# Redesigning a nanobody against a phage transglycosylase

The starting design is a nanobody (VHH) that lies with both its CDR loops and its framework against a transglycosylase SLT domain-containing protein from an uncultured Caudovirales phage.

Starting nanobody: EVQLVESGGGLVQAGGSLRLSCVASGITLSNSFLAWYRQPPGNERDWVATILKKYTVYADSVKGRFTVSRDNAKNTLYLQMNSLEPEDTATYYCWDARTMIWGQGTLVTVSS

Target: MVVSIVTSLFTQAINPTPAIPELVIYKERPPLMQVDHKELARELLSKKDFKCFSYVMSKESAWKNKKNPHSSAAGVGQLLDSTYENLGMKRSKSEVAQTIAALAYIGRKYGNGGACAAALHFRKFNWY

Numbering is sequential along each chain, and residues belong to the nanobody unless marked as the target's. All structures and binding effects come from computer modelling, not measurement.

Phe33, Trp47, Leu52, Val57 and Trp95 cover a hydrophobic surface that includes target Leu40, Leu44, Val96, Ile100 and Ala104. Framework Tyr37 and Trp102 meet target Met89, while Asp46 forms a salt bridge with target Lys90. Each mutant is made from, and compared with, the current lead, initially this design.

## 1. Lys54→Thr

Lys54, in CDR2, only grazes target Glu43. What's the verdict on threonine here?

Neutral: predicted binding is about the same. The pose shifts and Thr54 brushes target Glu28 and Arg29. Neither side chain seems engaged enough to matter.

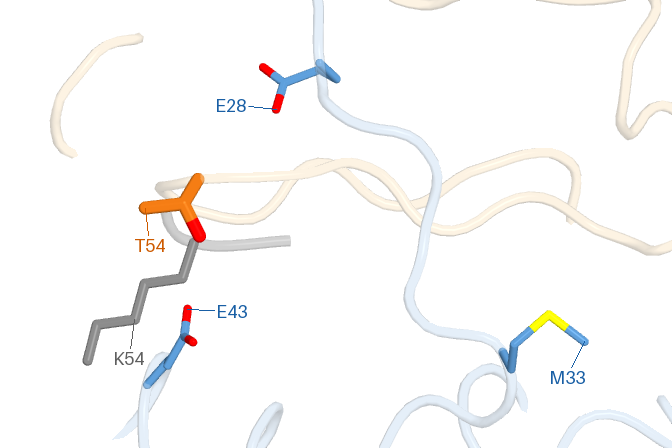
Lys54→Thr, with the old side chain gray, the new one orange, and target Glu28, Met33 and Glu43 blue. These views use one predicted model apiece and draw its polar contacts as dashes; a bond that most other predictions lack is treated as absent in the text.

## 2. Ile51→Val + Tyr58→Asn

Neither CDR2 residue has a steady target contact. Does this pair of changes favour binding or disfavour it?

Neither, the model suggests. In a shifted pose, Val51 meets target Tyr26, Asn58 meets target Glu28, and Thr56 forms a backbone hydrogen bond with target Lys27. Met100 leaves target Arg108, so gains and losses may cancel.

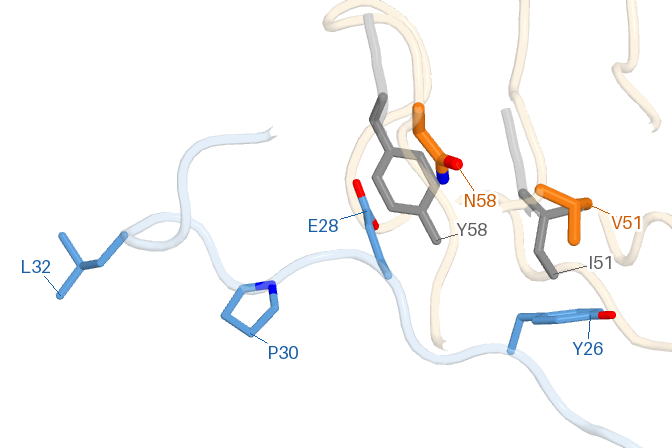
Ile51→Val + Tyr58→Asn, with target Tyr26, Glu28, Pro30 and Leu32.

## 3. Ser32→His

Ser32, in CDR1, makes no lasting contact. Is it true that histidine would impair recognition?

Not true; predicted recognition holds steady. Although the pose shifts, His32 also finds no partner, which probably explains the tolerance.

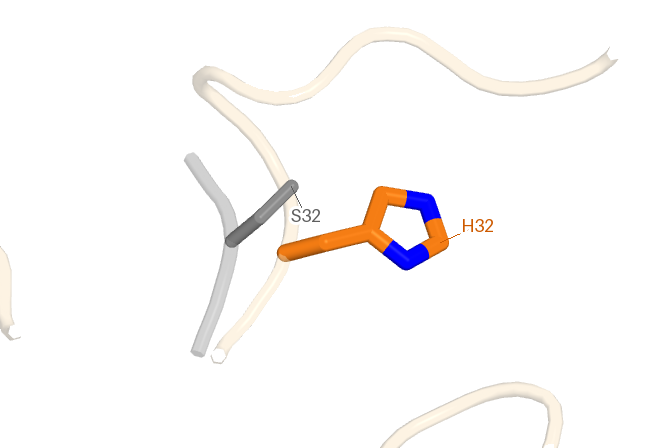
Ser32→His, with no target residue near enough to draw.

## 4. Phe33→Glu + Tyr55→Arg

Phe33 in CDR1 rests on target Leu44 and Ile100. Tyr55 in CDR2 touches target Val35 and hydrogen-bonds to target Glu43. Would one anticipate weaker binding from this mutant?

Yes, far weaker binding is predicted, and the model finds no reliable pose. Burying a charge among hydrophobic residues is a plausible cause, though Arg55 may also contribute.

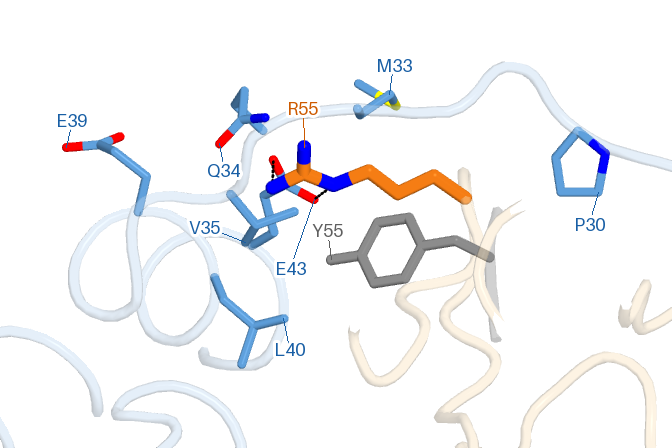
Tyr55→Arg, with target residues including Val35, Glu39 and Glu43.

## 5. Lys54→Asp + Thr56→Asp

These CDR2 residues skim target Glu43 and Pro31, respectively. Is the double aspartate worth synthesizing for tighter binding?

No, it is predicted to bind far worse. Asp54 sits near the likewise negative target Glu43, and in the shifted pose Trp95 leaves target Met89 and Met100 leaves target Arg108. Repulsion is a likely factor, but neither change is tested alone.

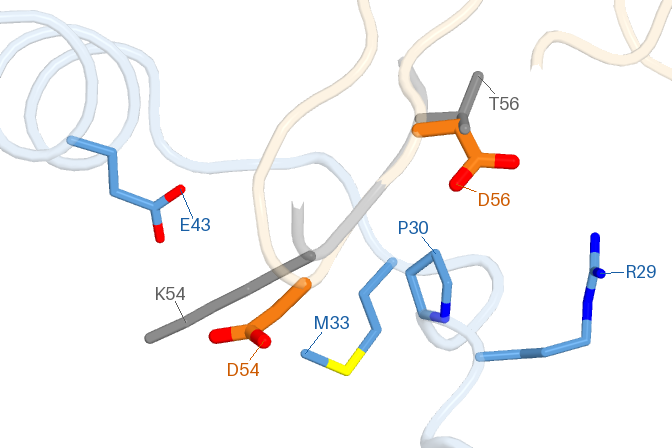
Lys54→Asp + Thr56→Asp, with target Arg29, Pro30, Met33 and Glu43.

## 6. Met100→Leu

Met100, in CDR3, lies along a helix at target Ala104, Gly107 and Arg108. What's the verdict on leucine?

Favourable: predicted binding improves, and this mutant becomes the current lead. The pose shifts, but Leu100 keeps the same partners. Being less flexible, leucine may settle onto this shallow surface at lower cost.

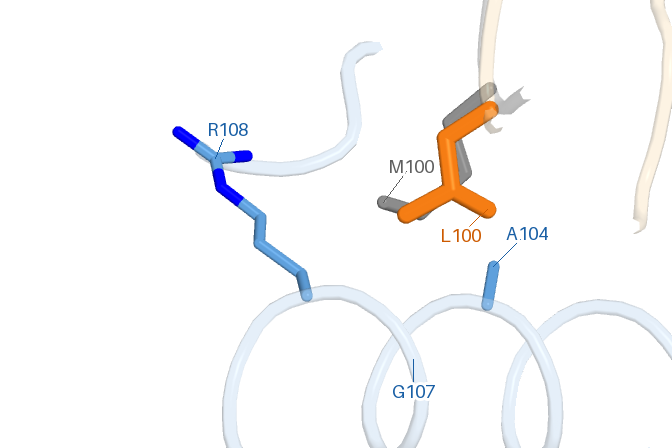
Met100→Leu, with target Ala104, Gly107 and Arg108.

## 7. Leu52→Ile + Leu100→Met

Leu52 in CDR2 contacts target Leu40 and Glu43, while Leu100 covers target Ala104, Gly107 and Arg108. Do these changes favour binding or disfavour it?

They strongly disfavour it in the model. The pose shifts, Ile52 adds target Leu44 and Lys53 forms a salt bridge with target Glu43, but Met100 misses target Arg108. Undoing the previous gain probably explains part of the drop, and isoleucine's different branching may add to it.

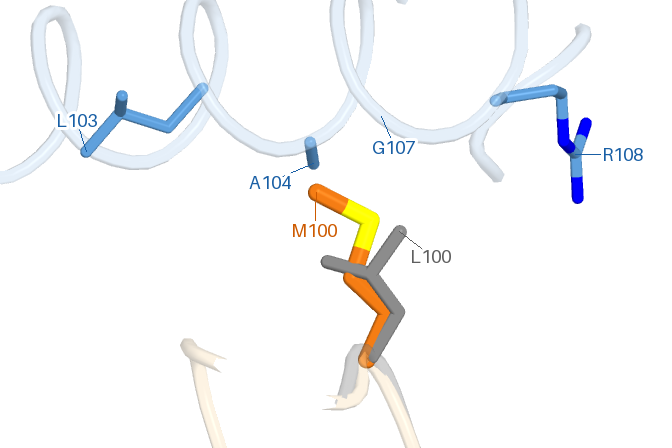
Leu100→Met near target Ala104, Gly107 and Arg108, with the old binder overlaid on the new pose.

## 8. Phe33→Leu + Ala97→Leu

In the current lead, Phe33 touches target Leu40, Leu44 and Ile100; Ala97 in CDR3 has no steady partner. Two leucines here would impair recognition: true?

True, predicted recognition suffers. Leu33 keeps only target Leu44, which Leu97 also touches, and Arg98 loses its hydrogen bond to that residue's backbone. The new leucines may compete for space.

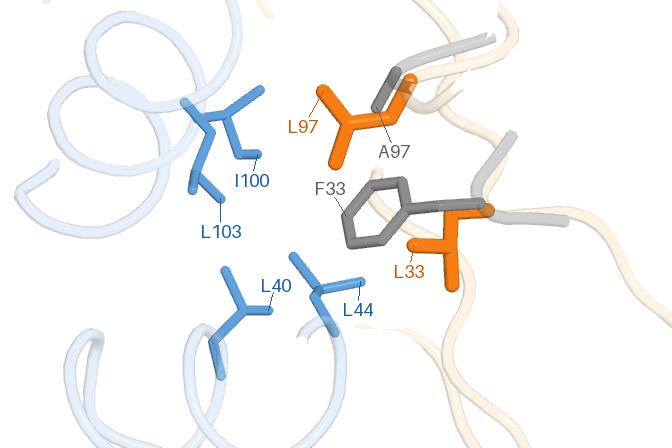
Phe33→Leu + Ala97→Leu, with target Leu40, Leu44, Ile100 and Leu103.

## 9. Leu100→Ile

Leu100 spans target Ala104, Gly107 and Arg108. Would one expect its isomer to bind less well?

Yes, weaker binding is expected. The new isoleucine misses target Arg108, while Phe33 leaves target Leu40 and Arg98 leaves target Leu44. Both isomers are hydrophobic, so shape probably makes the difference.

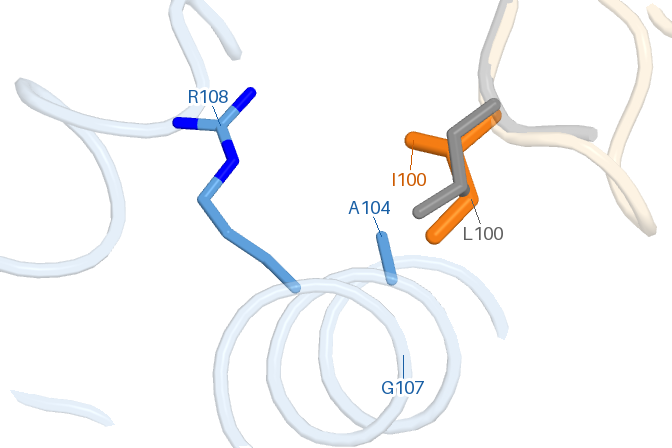
Leu100→Ile near target Ala104, Gly107 and Arg108, with the old binder overlaid on the new pose.

## 10. Leu52→Glu + Val57→Ser

In CDR2, Leu52 sits against target Leu40 and Glu43, and Val57 against target Val96. Is this mutant worth making for a tighter grip?

No; computed binding is far worse, with no dependable pose. Both changes remove hydrophobic surface, and Glu52 would probably also repel target Glu43.

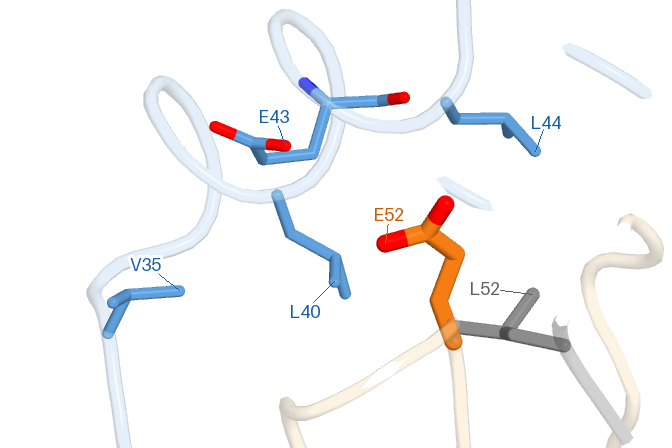
Leu52→Glu, with target Val35, Leu40, Glu43 and Leu44.

## 11. Thr50→Pro

Thr50, in CDR2, lightly touches target Leu40 and Ile100. What's the verdict on proline?

Unfavourable, with much weaker predicted binding. Pro50 presses on target Ile100, but Trp47 loses that contact, Phe33 loses target Leu40 and Val57 loses target Val96. Proline restricts the backbone and lacks an amide hydrogen, so it may distort the strand that positions these neighbours.

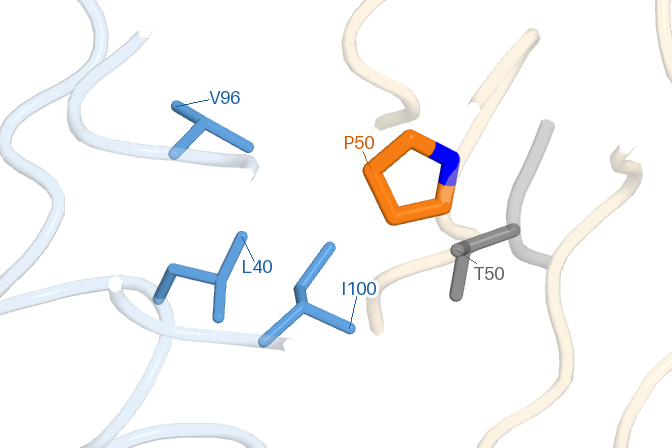
Thr50→Pro, with target Leu40, Val96 and Ile100.

## 12. Lys54→Thr

With Leu100 in place, Lys54 still just skims target Glu43. Does threonine now favour binding or disfavour it?

Neither, by prediction. Thr54 only brushes target Tyr26, again suggesting a peripheral position.

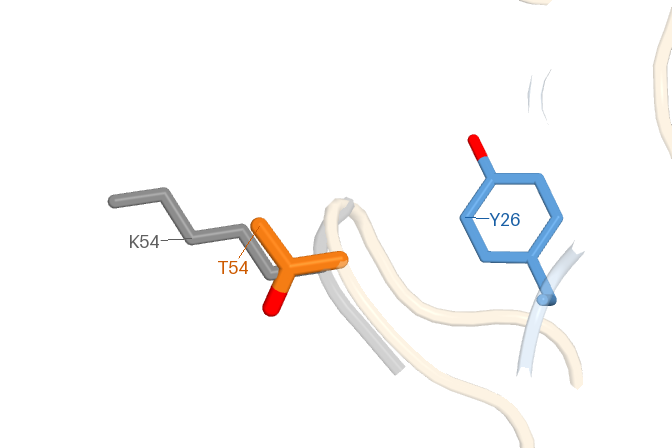
Lys54→Thr near target Tyr26, with the old binder overlaid on the new pose.

## 13. Tyr55→Leu

Tyr55 leans on target Val35 and hydrogen-bonds to target Glu43. Is it true that leucine would impair recognition?

Not true; modelled recognition stays level, and the current lead stands. Leu55 touches both residues in a shifted pose, Leu52 gains target Leu44, and Lys53 forms a salt bridge with target Glu43. These gains may offset the lost hydrogen bond.

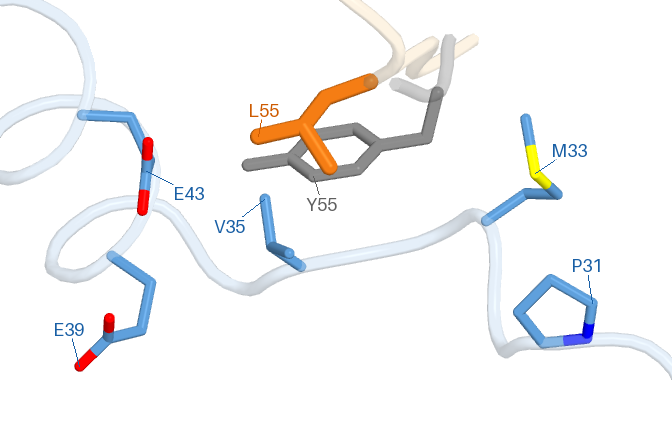
Tyr55→Leu, with target residues including Val35, Glu39 and Glu43.

## 14. Phe33→Met + Leu100→Glu

Phe33 covers target Leu40, Leu44 and Ile100, and Leu100 covers target Ala104, Gly107 and Arg108. Should one anticipate weaker binding after both changes?

Yes, far weaker binding is anticipated, and no convincing pose emerges. Glutamate may suit the nonpolar patch poorly despite nearby target Arg108, but its effect cannot be separated from methionine's.

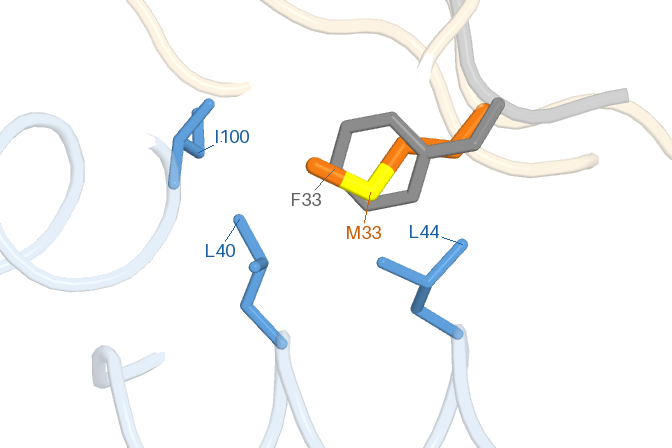
Phe33→Met near target Leu40, Leu44 and Ile100, with the mutant overlaid on the earlier pose.

## 15. Val57→Ala

Val57 rests on target Val96. Is the alanine mutant worth synthesizing for tighter binding?

Probably not; predicted binding looks unchanged. As the pose shifts, Ala57 still reaches target Val96, so a small nonpolar group seems sufficient. Lys54 gains a backbone hydrogen bond with target Met33, while Arg98 leaves target Leu44.

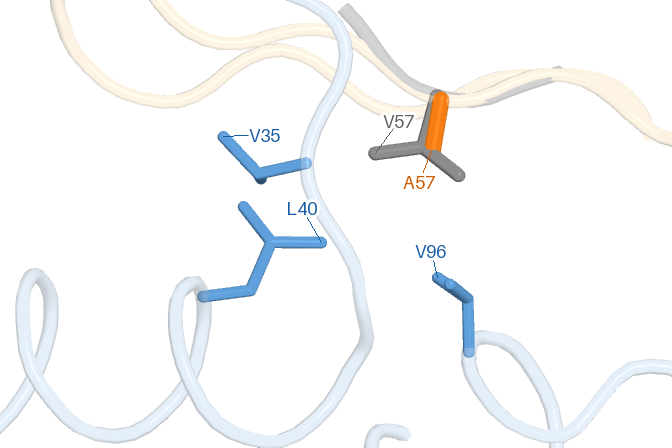
Val57→Ala near target Val35, Leu40 and Val96, with the old binder overlaid on the new pose.

## 16. Tyr58→Lys + Arg98→Pro

Tyr58 has no steady partner. Arg98, in CDR3, touches target Leu44 and hydrogen-bonds to its backbone. What's the verdict on this pair?

Very unfavourable for predicted binding. The pose shifts, Lys58 forms a salt bridge with target Glu28, and Pro98 meets target Phe10. Proline may reshape CDR3, though either change could be responsible.

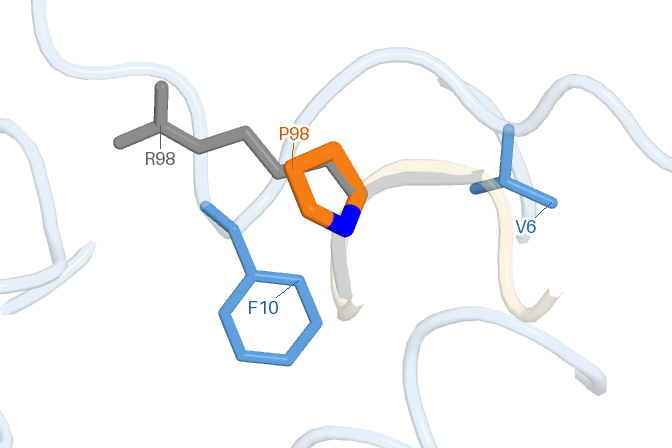
Arg98→Pro near target Val6 and Phe10, with the old binder overlaid on the new pose.

## 17. Lys54→Tyr + Arg98→Trp

Lys54 grazes target Glu43, and Arg98 holds target Leu44. Do two aromatics favour binding or disfavour it?

They heavily disfavour it, the model predicts. Tyr54 merely brushes target Tyr26, as Trp98 does target Leu44 and Asn112. In the shifted pose, Phe33 loses target Leu40 and Leu52 loses target Glu43. The bulky rings seem to disturb existing packing while adding little.

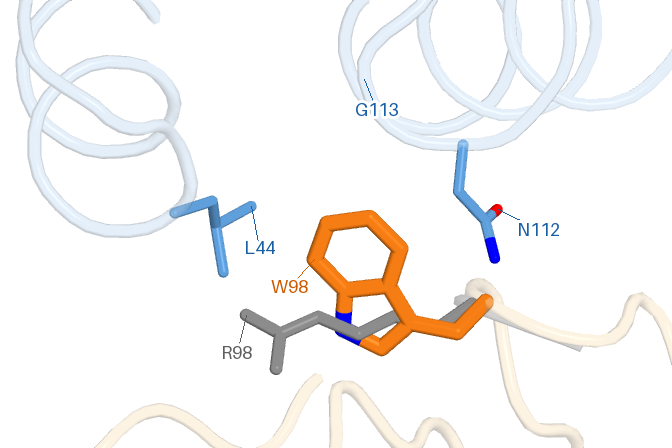
Arg98→Trp near target Leu44, Asn112 and Gly113, with the old binder overlaid on the new pose.

## 18. Phe33→Leu + Tyr55→Leu

Phe33 contacts target Leu40, Leu44 and Ile100, and Tyr55 contacts target Val35 and Glu43. Replacing both rings would impair recognition: true?

Not true; predicted recognition improves, making this the current lead. Both leucines keep those partners as the pose shifts. Leu52 gains target Leu44 and Lys53 forms a salt bridge with target Glu43, while Trp47 leaves target Ile100 and Arg98 leaves target Leu44.

Tyr55→Leu alone is neutral even with that salt bridge, so the benefit probably comes from Leu33 or from the two leucines fitting together.

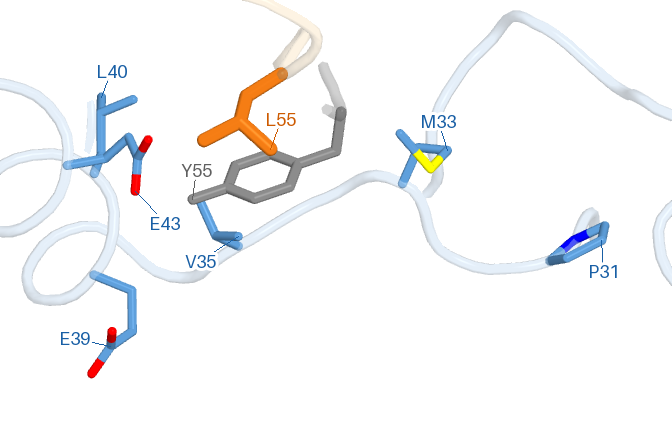
Tyr55→Leu, with target residues including Val35, Leu40 and Glu43.

## 19. Leu52→Asn

Leu52 now nestles among target Leu40, Glu43 and Leu44. Would one expect the asparagine mutant to bind less well?

Yes, much weaker binding is expected. Asn52 hardly reaches target Leu40 and Glu43. The pose shifts, Leu33 loses target Ile100, and Lys54 takes over Lys53's salt bridge. Asparagine is close to leucine in shape, so its polarity is the likely problem.

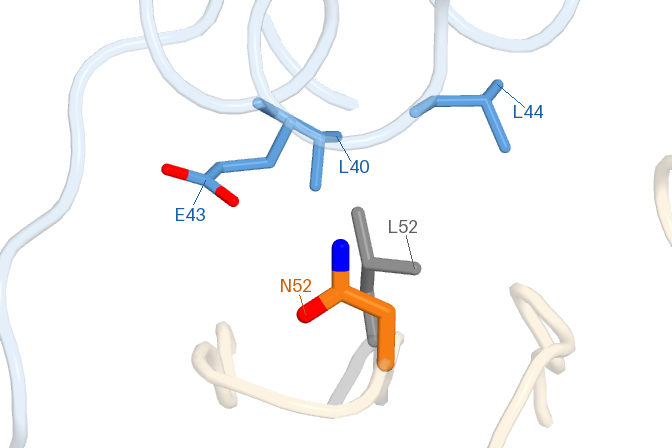
Leu52→Asn, with target Leu40, Glu43 and Leu44.

## The final design

The best design is mutant 18, carrying Phe33→Leu + Tyr55→Leu + Met100→Leu. Its interface is confidently modelled, and its predicted binding is far better than the starting design's.

Final nanobody: EVQLVESGGGLVQAGGSLRLSCVASGITLSNSLLAWYRQPPGNERDWVATILKKLTVYADSVKGRFTVSRDNAKNTLYLQMNSLEPEDTATYYCWDARTLIWGQGTLVTVSS

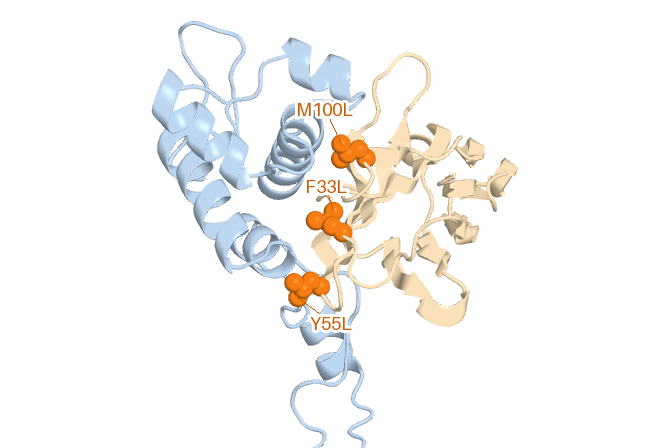
The final complex, with the target pale blue, the nanobody pale orange and the changed side chains as orange spheres.

## What this target wants

The predictions favour well-fitted hydrophobic side chains against the target's helices: Leu33 on target Leu40, Leu44 and Ile100; Leu52 on target Leu40, Glu43 and Leu44; and Leu100 on target Ala104, Gly107 and Arg108, where it outperforms methionine and isoleucine. Leu33 is favoured in partnership with Leu55, which covers target Val35. Position 57 accepts valine or alanine.

Tyr37, Trp95 and Trp102 around target Met89, Trp47 on target Val96, and salt bridges from Asp46 to target Lys90 and Lys53 to target Glu43 also support the modelled interface, though no mutant tests them directly.

The predictions disfavour asparagine at 52 and proline at 50. Paired changes also suggest avoiding acids at 33, 52, 54, 56 and 100, and proline or tryptophan at 98. Extra contacts at the rim do not reliably help, so the predictions favour preserving the fit of the hydrophobic centre first.